# Nanobody mutations against a Polaromonas HPF/RaiA protein

The target was the HPF/RaiA family ribosome-associated protein from Polaromonas.

Target sequence: MQVIFESRDTEGRQFQALAEQRVRFVLRRLSWLVPQANIRLSDVNGPRGGIDKRCQVEFTTQGSGRIISTATAANWRAALEGALARAARRIVRSVQRSQVRERMQPRQALFATDL

Starting nanobody, numbered sequentially along the chain: QVQLQESGGGSVQPGGSLTLSCAASGYVSKISAMGWFRQAPGKENEGVAAILIKSGKTTYADSVKGRFTISRDNAKDTVYLRMNSLKPEDTAIYYCASMVPIRGSDDFPMYWGQGTQVTVSS

Co-folded model of the target and the binder:
Amino acid sequence: MQVIFESRDTEGRQFQALAEQRVRFVLRRLSWLVPQANIRLSDVNGPRGGIDKRCQVEFTTQGSGRIISTATAANWRAALEGALARAARRIVRSVQRSQVRERMQPRQALFATDL
Amino acid sequence: QVQLQESGGGSVQPGGSLTLSCAASGYVSKISAMGWFRQAPGKENEGVAAILIKSGKTTYADSVKGRFTISRDNAKDTVYLRMNSLKPEDTAIYYCASMVPIRGSDDFPMYWGQGTQVTVSS
Repeated sequence: MQVIFESRDTEGRQFQALAEQRVRFVLRRLSWLVPQANIRLSDVNGPRGGIDKRCQVEFTTQGSGRIISTATAANWRAALEGALARAARRIVRSVQRSQVRERMQPRQALFATDL
Repeated sequence: QVQLQESGGGSVQPGGSLTLSCAASGYVSKISAMGWFRQAPGKENEGVAAILIKSGKTTYADSVKGRFTISRDNAKDTVYLRMNSLKPEDTAIYYCASMVPIRGSDDFPMYWGQGTQVTVSS
């Protein structure tokens, strides 16, 4: 799994090594389904503080598109963990849903012809 | 309670080919994906290839794309990894894996084979 990291904020850029470690750990059992992960950090509220750290994760999946999750929190780690947890759940559910049944109705299918 | 049995590992020269197979048994109706991870000496596990069981969609690591092909025998709960144009950096223990997501949970148990050695050396 390739991990690409971006941060608009200088403070956020110092977080790159931890963010990559956390992405690879959280997705260690999913990496065979997700060839690439993009992590983007930003500070949305500036100097007032509070819930102002934003993390977006985008996971590229083969042939089924991309999964994007965003979280905002008071610190970078919490924003990252929130986005990762949501994205991991969506990857697993996408695997279950992207499995297409061969026939749509009692047939190949609702050919009215099968009954 | 899925059991996986691998075969087909061995030693080949660079540019050679091998085919790995993995037969699933036990509670196979719950498997959502099958495929391979590998671990080279001193490196972490990496995903190599996967196939979604019902849709047949496949995924490959960039390092093996175009050289490796994963396929499935629908009748036998068996997946294959055809490895062509093998390189020394493909030397690793290859582990068959299956994913069994639990409905209503964030958890998705993984079941693993014992591993089979692939060695590519001149």

All structures and binding outcomes below were predicted by computation, and none came from an assay.

## 1. K54R, P101I, D106T

With K54R, P101I and D106T, the binder was predicted to hold the target far less firmly. In the parent sequence, K54 in CDR2 had rested against target Q99. In CDR3, P101 had met target Q96, and D106 had formed a salt bridge with target R89. Neutral threonine could not keep that charge pair, but the mutant gave no reliable model of the complex, so the cause stayed open.

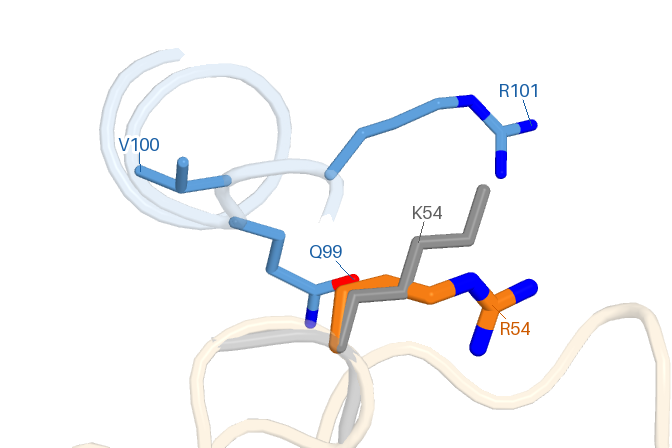
K54R overlaid on the parent's pose, with the old side chain in gray, the new one in orange, and target Q99, V100 and R101 in blue. The close-ups each come from a single predicted structure, whose polar contacts are dashed; the text counts only contacts that most of the models share.

## 2. K54R, D106T

K54R with D106T was a predicted loss for binding. The binder's R54 traded contact with target Q99 for S98 and E102, hydrogen-bonding to the S98 backbone. Its T106 lay against target A88 and R89 without the old salt bridge. Elsewhere, binder I31 gained a backbone hydrogen bond to target Q99, and binder D107 a salt bridge to target R28. These new polar contacts apparently did not repay what was given up.

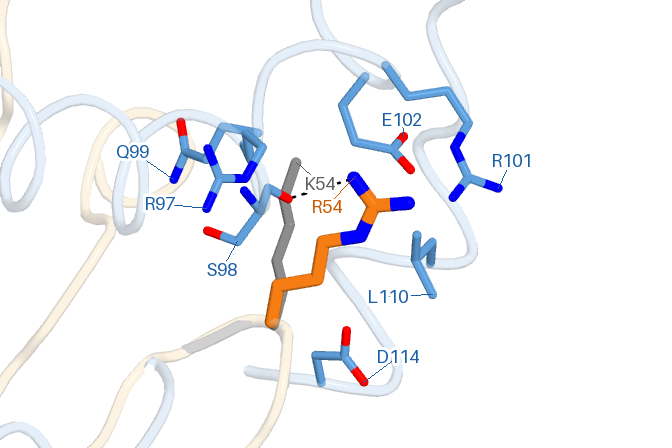
K54R near target S98, Q99 and E102, with the parent overlaid on the mutant's pose.

## 3. L52W, A97I, F108S

When L52W, A97I and F108S were applied, contact with the target was expected to weaken sharply. L52 in CDR2 had touched target V95, while in CDR3, A97 had sat against target W32 and F108 against target R29, L30 and V92. The mutant could not be placed with confidence. Larger side chains at 52 and 97 may have crowded the interface, and serine offered little to replace the phenyl ring.

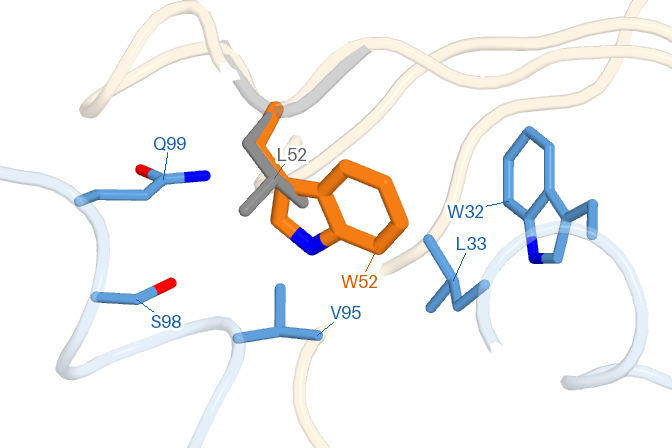
L52W overlaid on the parent's pose, near target W32, L33 and V95.

## 4. S32G, L52V, F108L

S32G, L52V and F108L together seemed to hurt predicted binding badly. S32 in CDR1 had only grazed target V95 and Q99, whereas binder L52 and F108 had made hydrophobic contacts with the target's helices. Every mutation shortened a side chain, so lost packing was a plausible cause, though no dependable structure was available to confirm it.

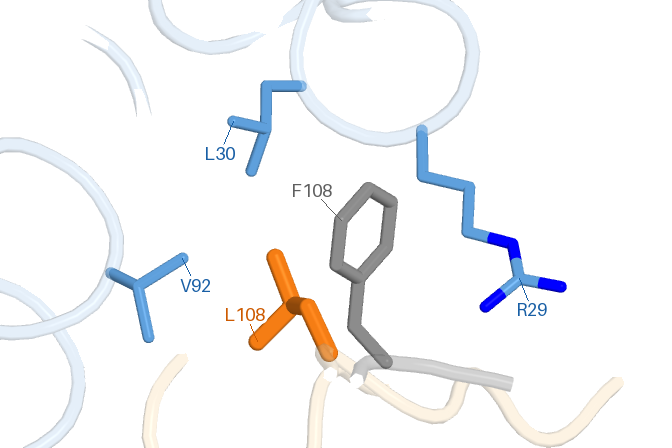
F108L beside target R29, L30 and V92.

## 5. S32N, K54R

As a result of S32N and K54R, much of the predicted affinity was lost. Both binder positions had been near target Q99, with S32 brushing it and K54 lying against it. The mutations were chemically mild, keeping one residue polar and the other positive. Even so, no credible binding arrangement emerged, and the old contacts did not explain so large a drop.

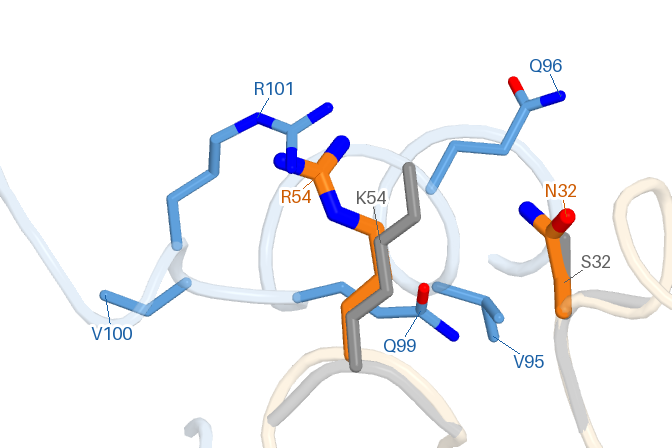
K54R and S32N overlaid on the parent's pose, near target V95, Q96 and Q99.

## 6. S32H, A50R, M99V

Under S32H, A50R and M99V, modelled binding was far worse. A50 in CDR2 and M99 in CDR3 had both lined the space around target W32, and the methionine had also reached target V95. A long, charged arginine probably fitted poorly beside the tryptophan, and valine lacked methionine's reach. With no trustworthy pose, neither could be separated from the bulkier histidine in CDR1.

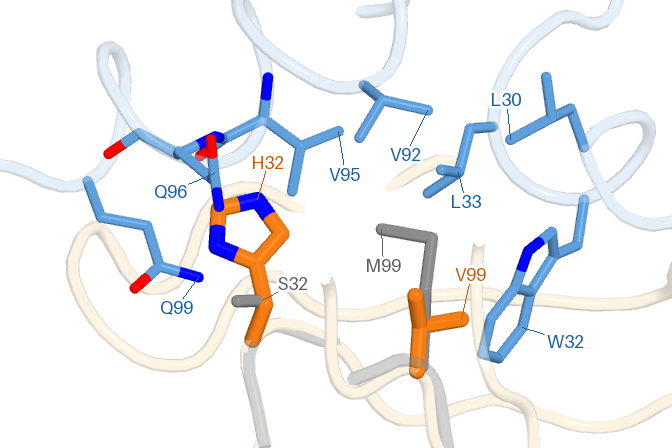
M99V and S32H overlaid on the parent's pose, near target W32, V95 and Q99.

## 7. S32N, D106T

With S32N and D106T, the binder was predicted to grip the target much less firmly. The pair enlarged a CDR1 side chain near target V95 and Q99 and removed the charge that had paired with target R89. The complex was too uncertain to show what replaced those contacts.

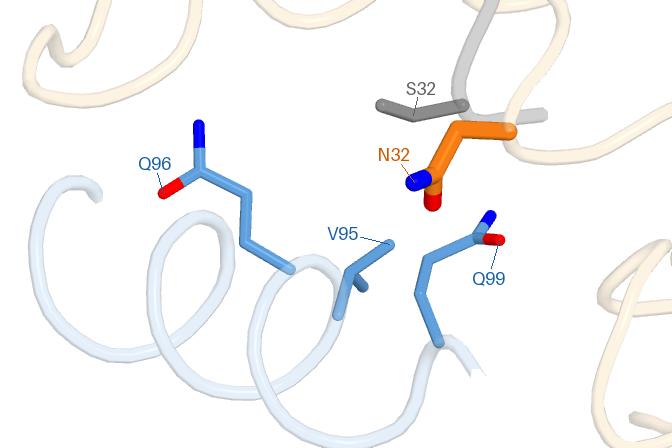
S32N beside target V95, Q96 and Q99.

## 8. S55Q, D106P, D107S

The combination of S55Q, D106P and D107S was a large loss for computed binding. S55 in CDR2 had made no lasting contact, while binder D106 had paired with target R89 and binder D107 had skimmed target R29. Removing both acids may have reduced attraction to this arginine-rich surface, and proline may have distorted CDR3. No reliable pose was found to test either idea.

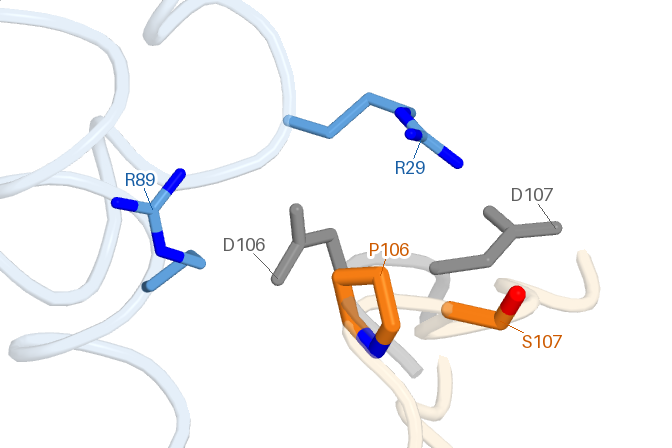
D106P and D107S overlaid on the parent's pose, near target R29 and R89.

## 9. S32N, P101I

When S32N and P101I were applied, binding was expected to weaken. Binder N32 settled against target Q99, which serine had only brushed. Binder I101 kept proline's contact with target Q96 and extended to V92 and V95. The local packing looked fuller, so the contacts did not account for the result.

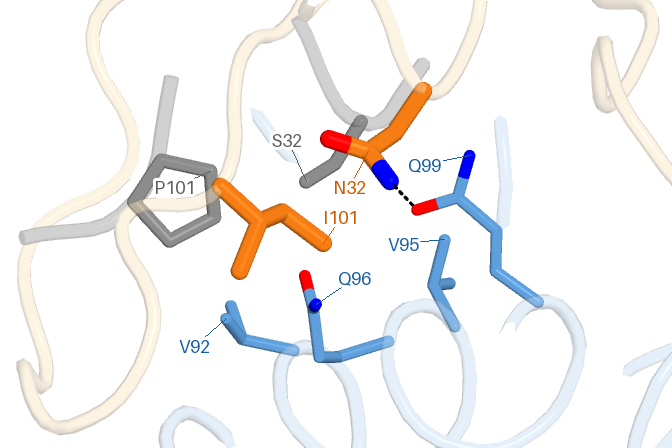
P101I and S32N beside target V92, V95, Q96 and Q99.

## 10. D106T, P109Y

D106T with P109Y seemed to help predicted binding, and this mutant replaced the starting design as the parent sequence. Binder T106 gave up the salt bridge to target R89 and instead lay against both R89 and R93, whose long side chains offer packing surface as well as charge.

Position 109, also in CDR3, made no steady contact as either proline or tyrosine. Since D106T had appeared in several poorer mutants, replacing the proline may have helped by changing the loop's shape, but neither mutation was tried alone.

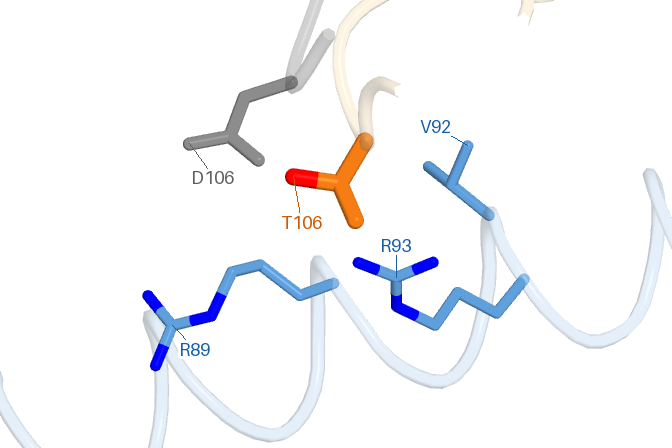
D106T near target R89, V92 and R93, with the parent overlaid on the mutant's pose.

## 11. T58K, T59R

As a result of T58K and T59R, predicted affinity fell. In CDR2, position 58 stayed at the fringe of target Q62, while R59 kept contact with target L33 and exchanged target P35 for T61. Binder Y60 and K65 picked up contacts with target Q62. However, binder K54 left target Q99, and binder S105 lost a backbone hydrogen bond to target Q96, suggesting that the hold on that helix was worth more than the additions.

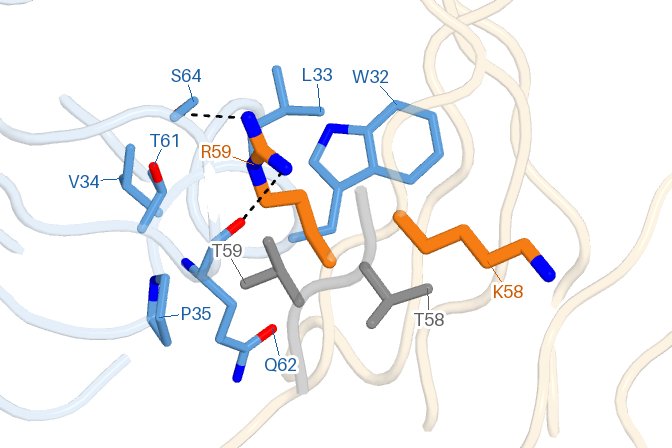
T59R and T58K beside target L33, P35, T61 and Q62.

## 12. I31N, S55I, M110E

Under I31N, S55I and M110E, computed binding was much worse, with no convincing pose. Binder I31 and S55 had made only glancing contact with target Q99 and S98, respectively, but M110 in CDR3 had pressed against target R29 and W32. Although glutamate could in principle pair with the arginine, placing a charge beside the tryptophan ring seemed the likeliest source of harm.

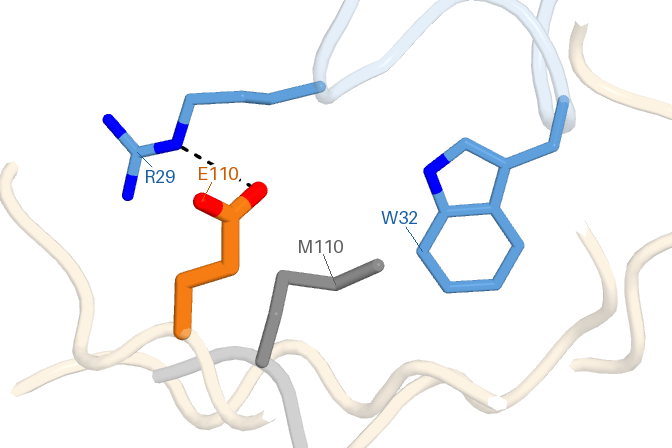
M110E beside target R29 and W32.

## 13. S32N, K54R, P101I

With S32N, K54R and P101I, the binder was predicted to hold the target more firmly, and all three joined the parent sequence. Binder positions 32 and 54, which had simply rested against target Q99, now each made a backbone hydrogen bond to it. Binder I101 spread from target Q96 onto V92 and V95, a natural match for a branched hydrophobic side chain. Binder M99 also reached target L33 and binder T106 reached target V92, while binder D107 lost a salt bridge to target R29.

These mutations had all featured in poorer mutants of the starting design. Their value therefore appeared to depend on being combined, on the CDR3 that now carried T106 and Y109, or on both.

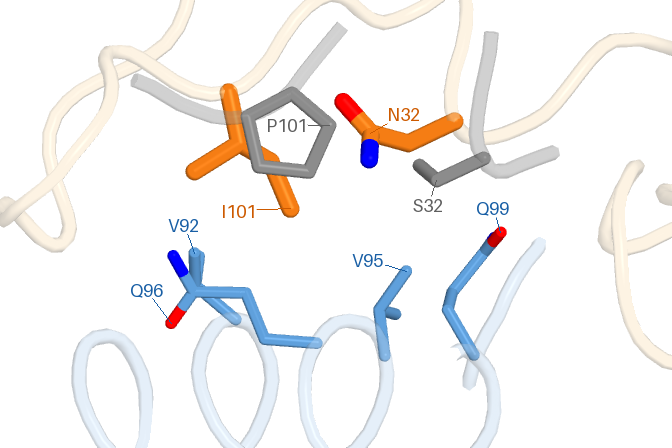
P101I and S32N beside target V92, V95, Q96 and Q99.

## 14. G35S, S105L, T106V

The set G35S, S105L and T106V was a heavy predicted loss for binding. G35 in CDR1 had sat at the edge of target W32. Binder S105 had made a backbone hydrogen bond to target Q96, and binder T106 had touched target R89, V92 and R93. The mutant's placement was uncertain. A side chain at 35 may have crowded the tryptophan, or the more hydrophobic loop may have suited its polar neighbours poorly.

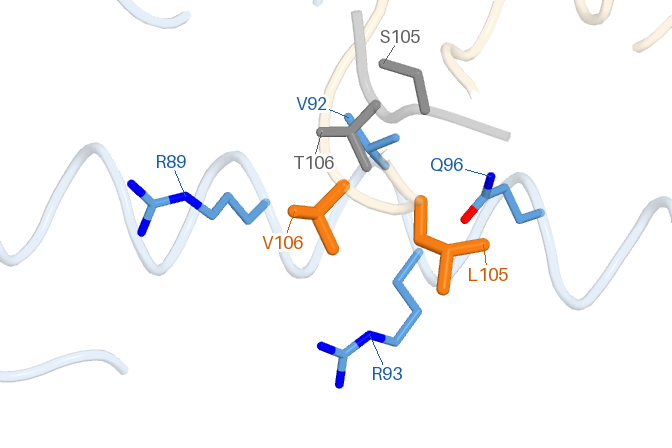
T106V and S105L beside target R89, V92, R93 and Q96.

## 15. V28T, S105T, T106D

When V28T, S105T and T106D were applied, binding was expected to stay about the same, and the parent sequence was kept. Position 28 in CDR1 made no stable contact before or after. Binder T105 retained the backbone hydrogen bond to target Q96, and binder D106 still met target R89 and R93, though no longer V92. Threonine at 106 thus appeared replaceable in this setting.

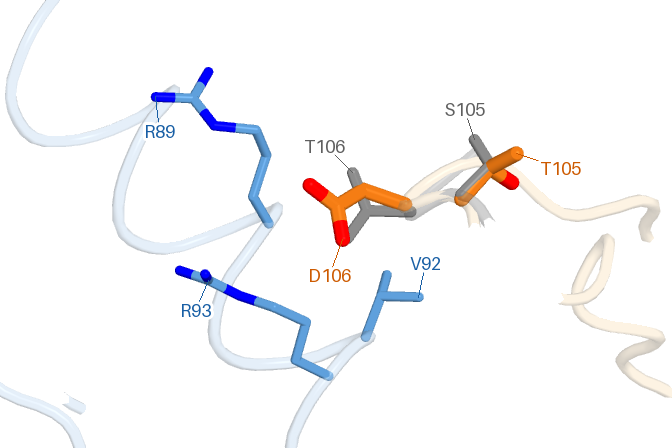
T106D and S105T beside target R89, V92 and R93.

## 16. T106D, F108Y

T106D with F108Y seemed to hurt predicted binding. Binder D106 formed a salt bridge with target R93 but left V92, while binder Y108 kept target L30 and V92 but left R29. The pose shifted, and binder M99 also came away from target V92. Because mutant 15 had tolerated T106D, suspicion fell on the tyrosine's hydroxyl, a polar addition at a largely hydrophobic site.

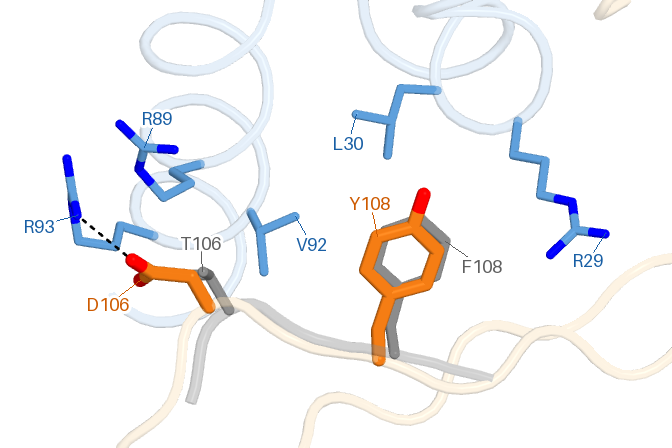
F108Y and T106D beside target R29, L30, R89, V92 and R93.

## 17. S98T, S105Y, F108Y

As a result of S98T, S105Y and F108Y, modelled affinity was reduced. In CDR3, position 98 still only grazed target W32, and Y105 preserved the backbone hydrogen bond to target Q96. Once again, binder Y108 lacked phenylalanine's contact with target R29, and binder M99 lost target V92. The repeated pattern pointed to F108Y, although it was never tested by itself.

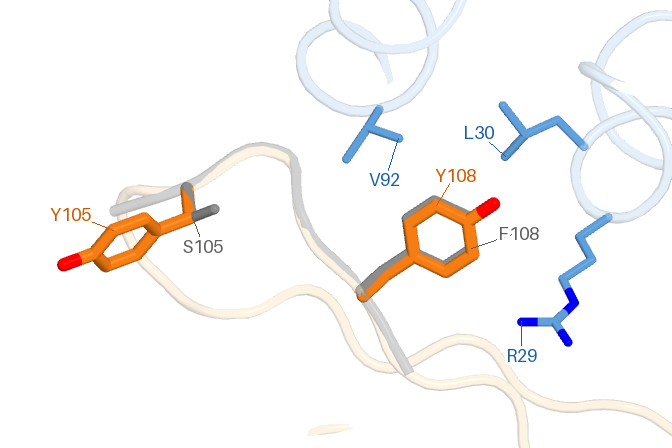
F108Y and S105Y, with target R29, L30 and V92.

## 18. A33I, G35D, F108Q

Under A33I, G35D and F108Q, predicted binding was far worse. In CDR1, I33 met target V95 where alanine had met target W32, and D35 put a charge at the tryptophan's edge. Binder Q108 hydrogen-bonded to the backbone of target L27 and R29 and still touched L30, but no longer packed against R29 or V92.

The binder shifted, bringing its M99 onto target R29 and L30 and its R54 onto target Q96. Binder N32 and R54 lost contacts with target Q99, as did binder L52 with target Q62. The new hydrogen bonds were apparently a poor exchange for the original fit.

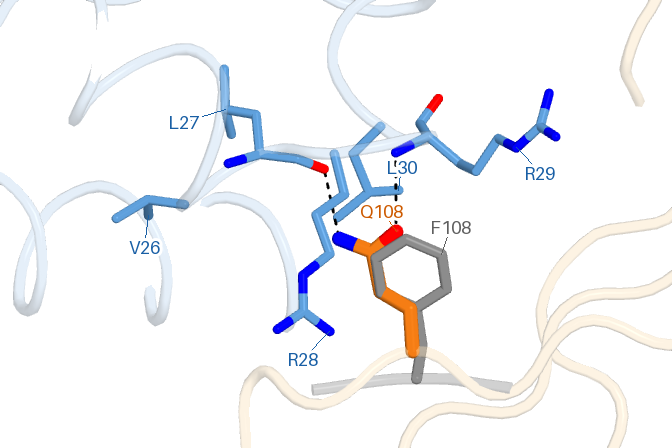
F108Q near target L27, R29 and L30, with the parent overlaid on the mutant's pose.

## 19. A33M, A97L, F108W

With A33M, A97L and F108W, the binder was predicted to hold the target far more loosely. Both alanines had lain directly against target W32, and binder F108 had fitted against target R29, L30 and V92. Enlarging all three probably overfilled the interface, although the model was too uncertain to locate a clash.

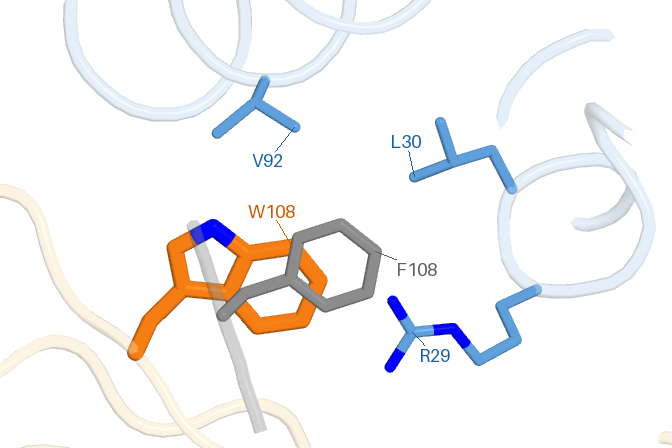
F108W overlaid on the parent's pose, near target R29, L30 and V92.

## The resulting design and what the target favored

The best design was mutant 13, which carried S32N, K54R, P101I, D106T and P109Y. It was predicted to bind far better than the starting nanobody, with a confidently modelled interface.

Final sequence: QVQLQESGGGSVQPGGSLTLSCAASGYVSKINAMGWFRQAPGKENEGVAAILIRSGKTTYADSVKGRFTISRDNAKDTVYLRMNSLKPEDTAIYYCASMVIIRGSTDFYMYWGQGTQVTVSS

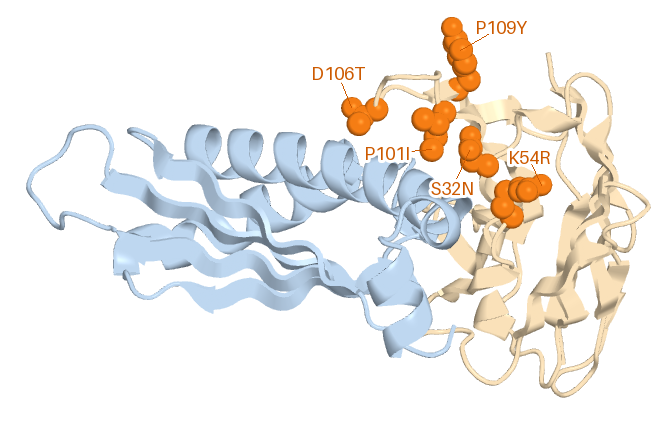
The final complex, with the target in pale blue, the binder in pale orange and the side chains that differ from the start as orange spheres.

The predictions favored a close hydrophobic fit around target W32, made from the binder's small A33, A50 and A97 and its larger F37, M99 and M110. Next to this, they favored phenylalanine at binder position 108, against target R29, L30 and V92. Every mutant with serine, leucine, tyrosine, glutamine or tryptophan there fared worse, though each also carried other mutations.

Along the target helix from R89 to Q99, the favored binder had aliphatic side chains at L52 and I101 to meet the valines, and backbone hydrogen bonds from N32 and R54 to target Q99 and from S105 to target Q96. Binder position 106 appeared to accept threonine or aspartate, and needed no salt bridge. These preferences depended on context, and the gains appeared only in designs containing Y109, which made no steady contact itself.

The predictions argued against adding bulk or charge around target W32, replacing binder F108, or gaining peripheral polar contacts at the expense of those with target Q96 and Q99.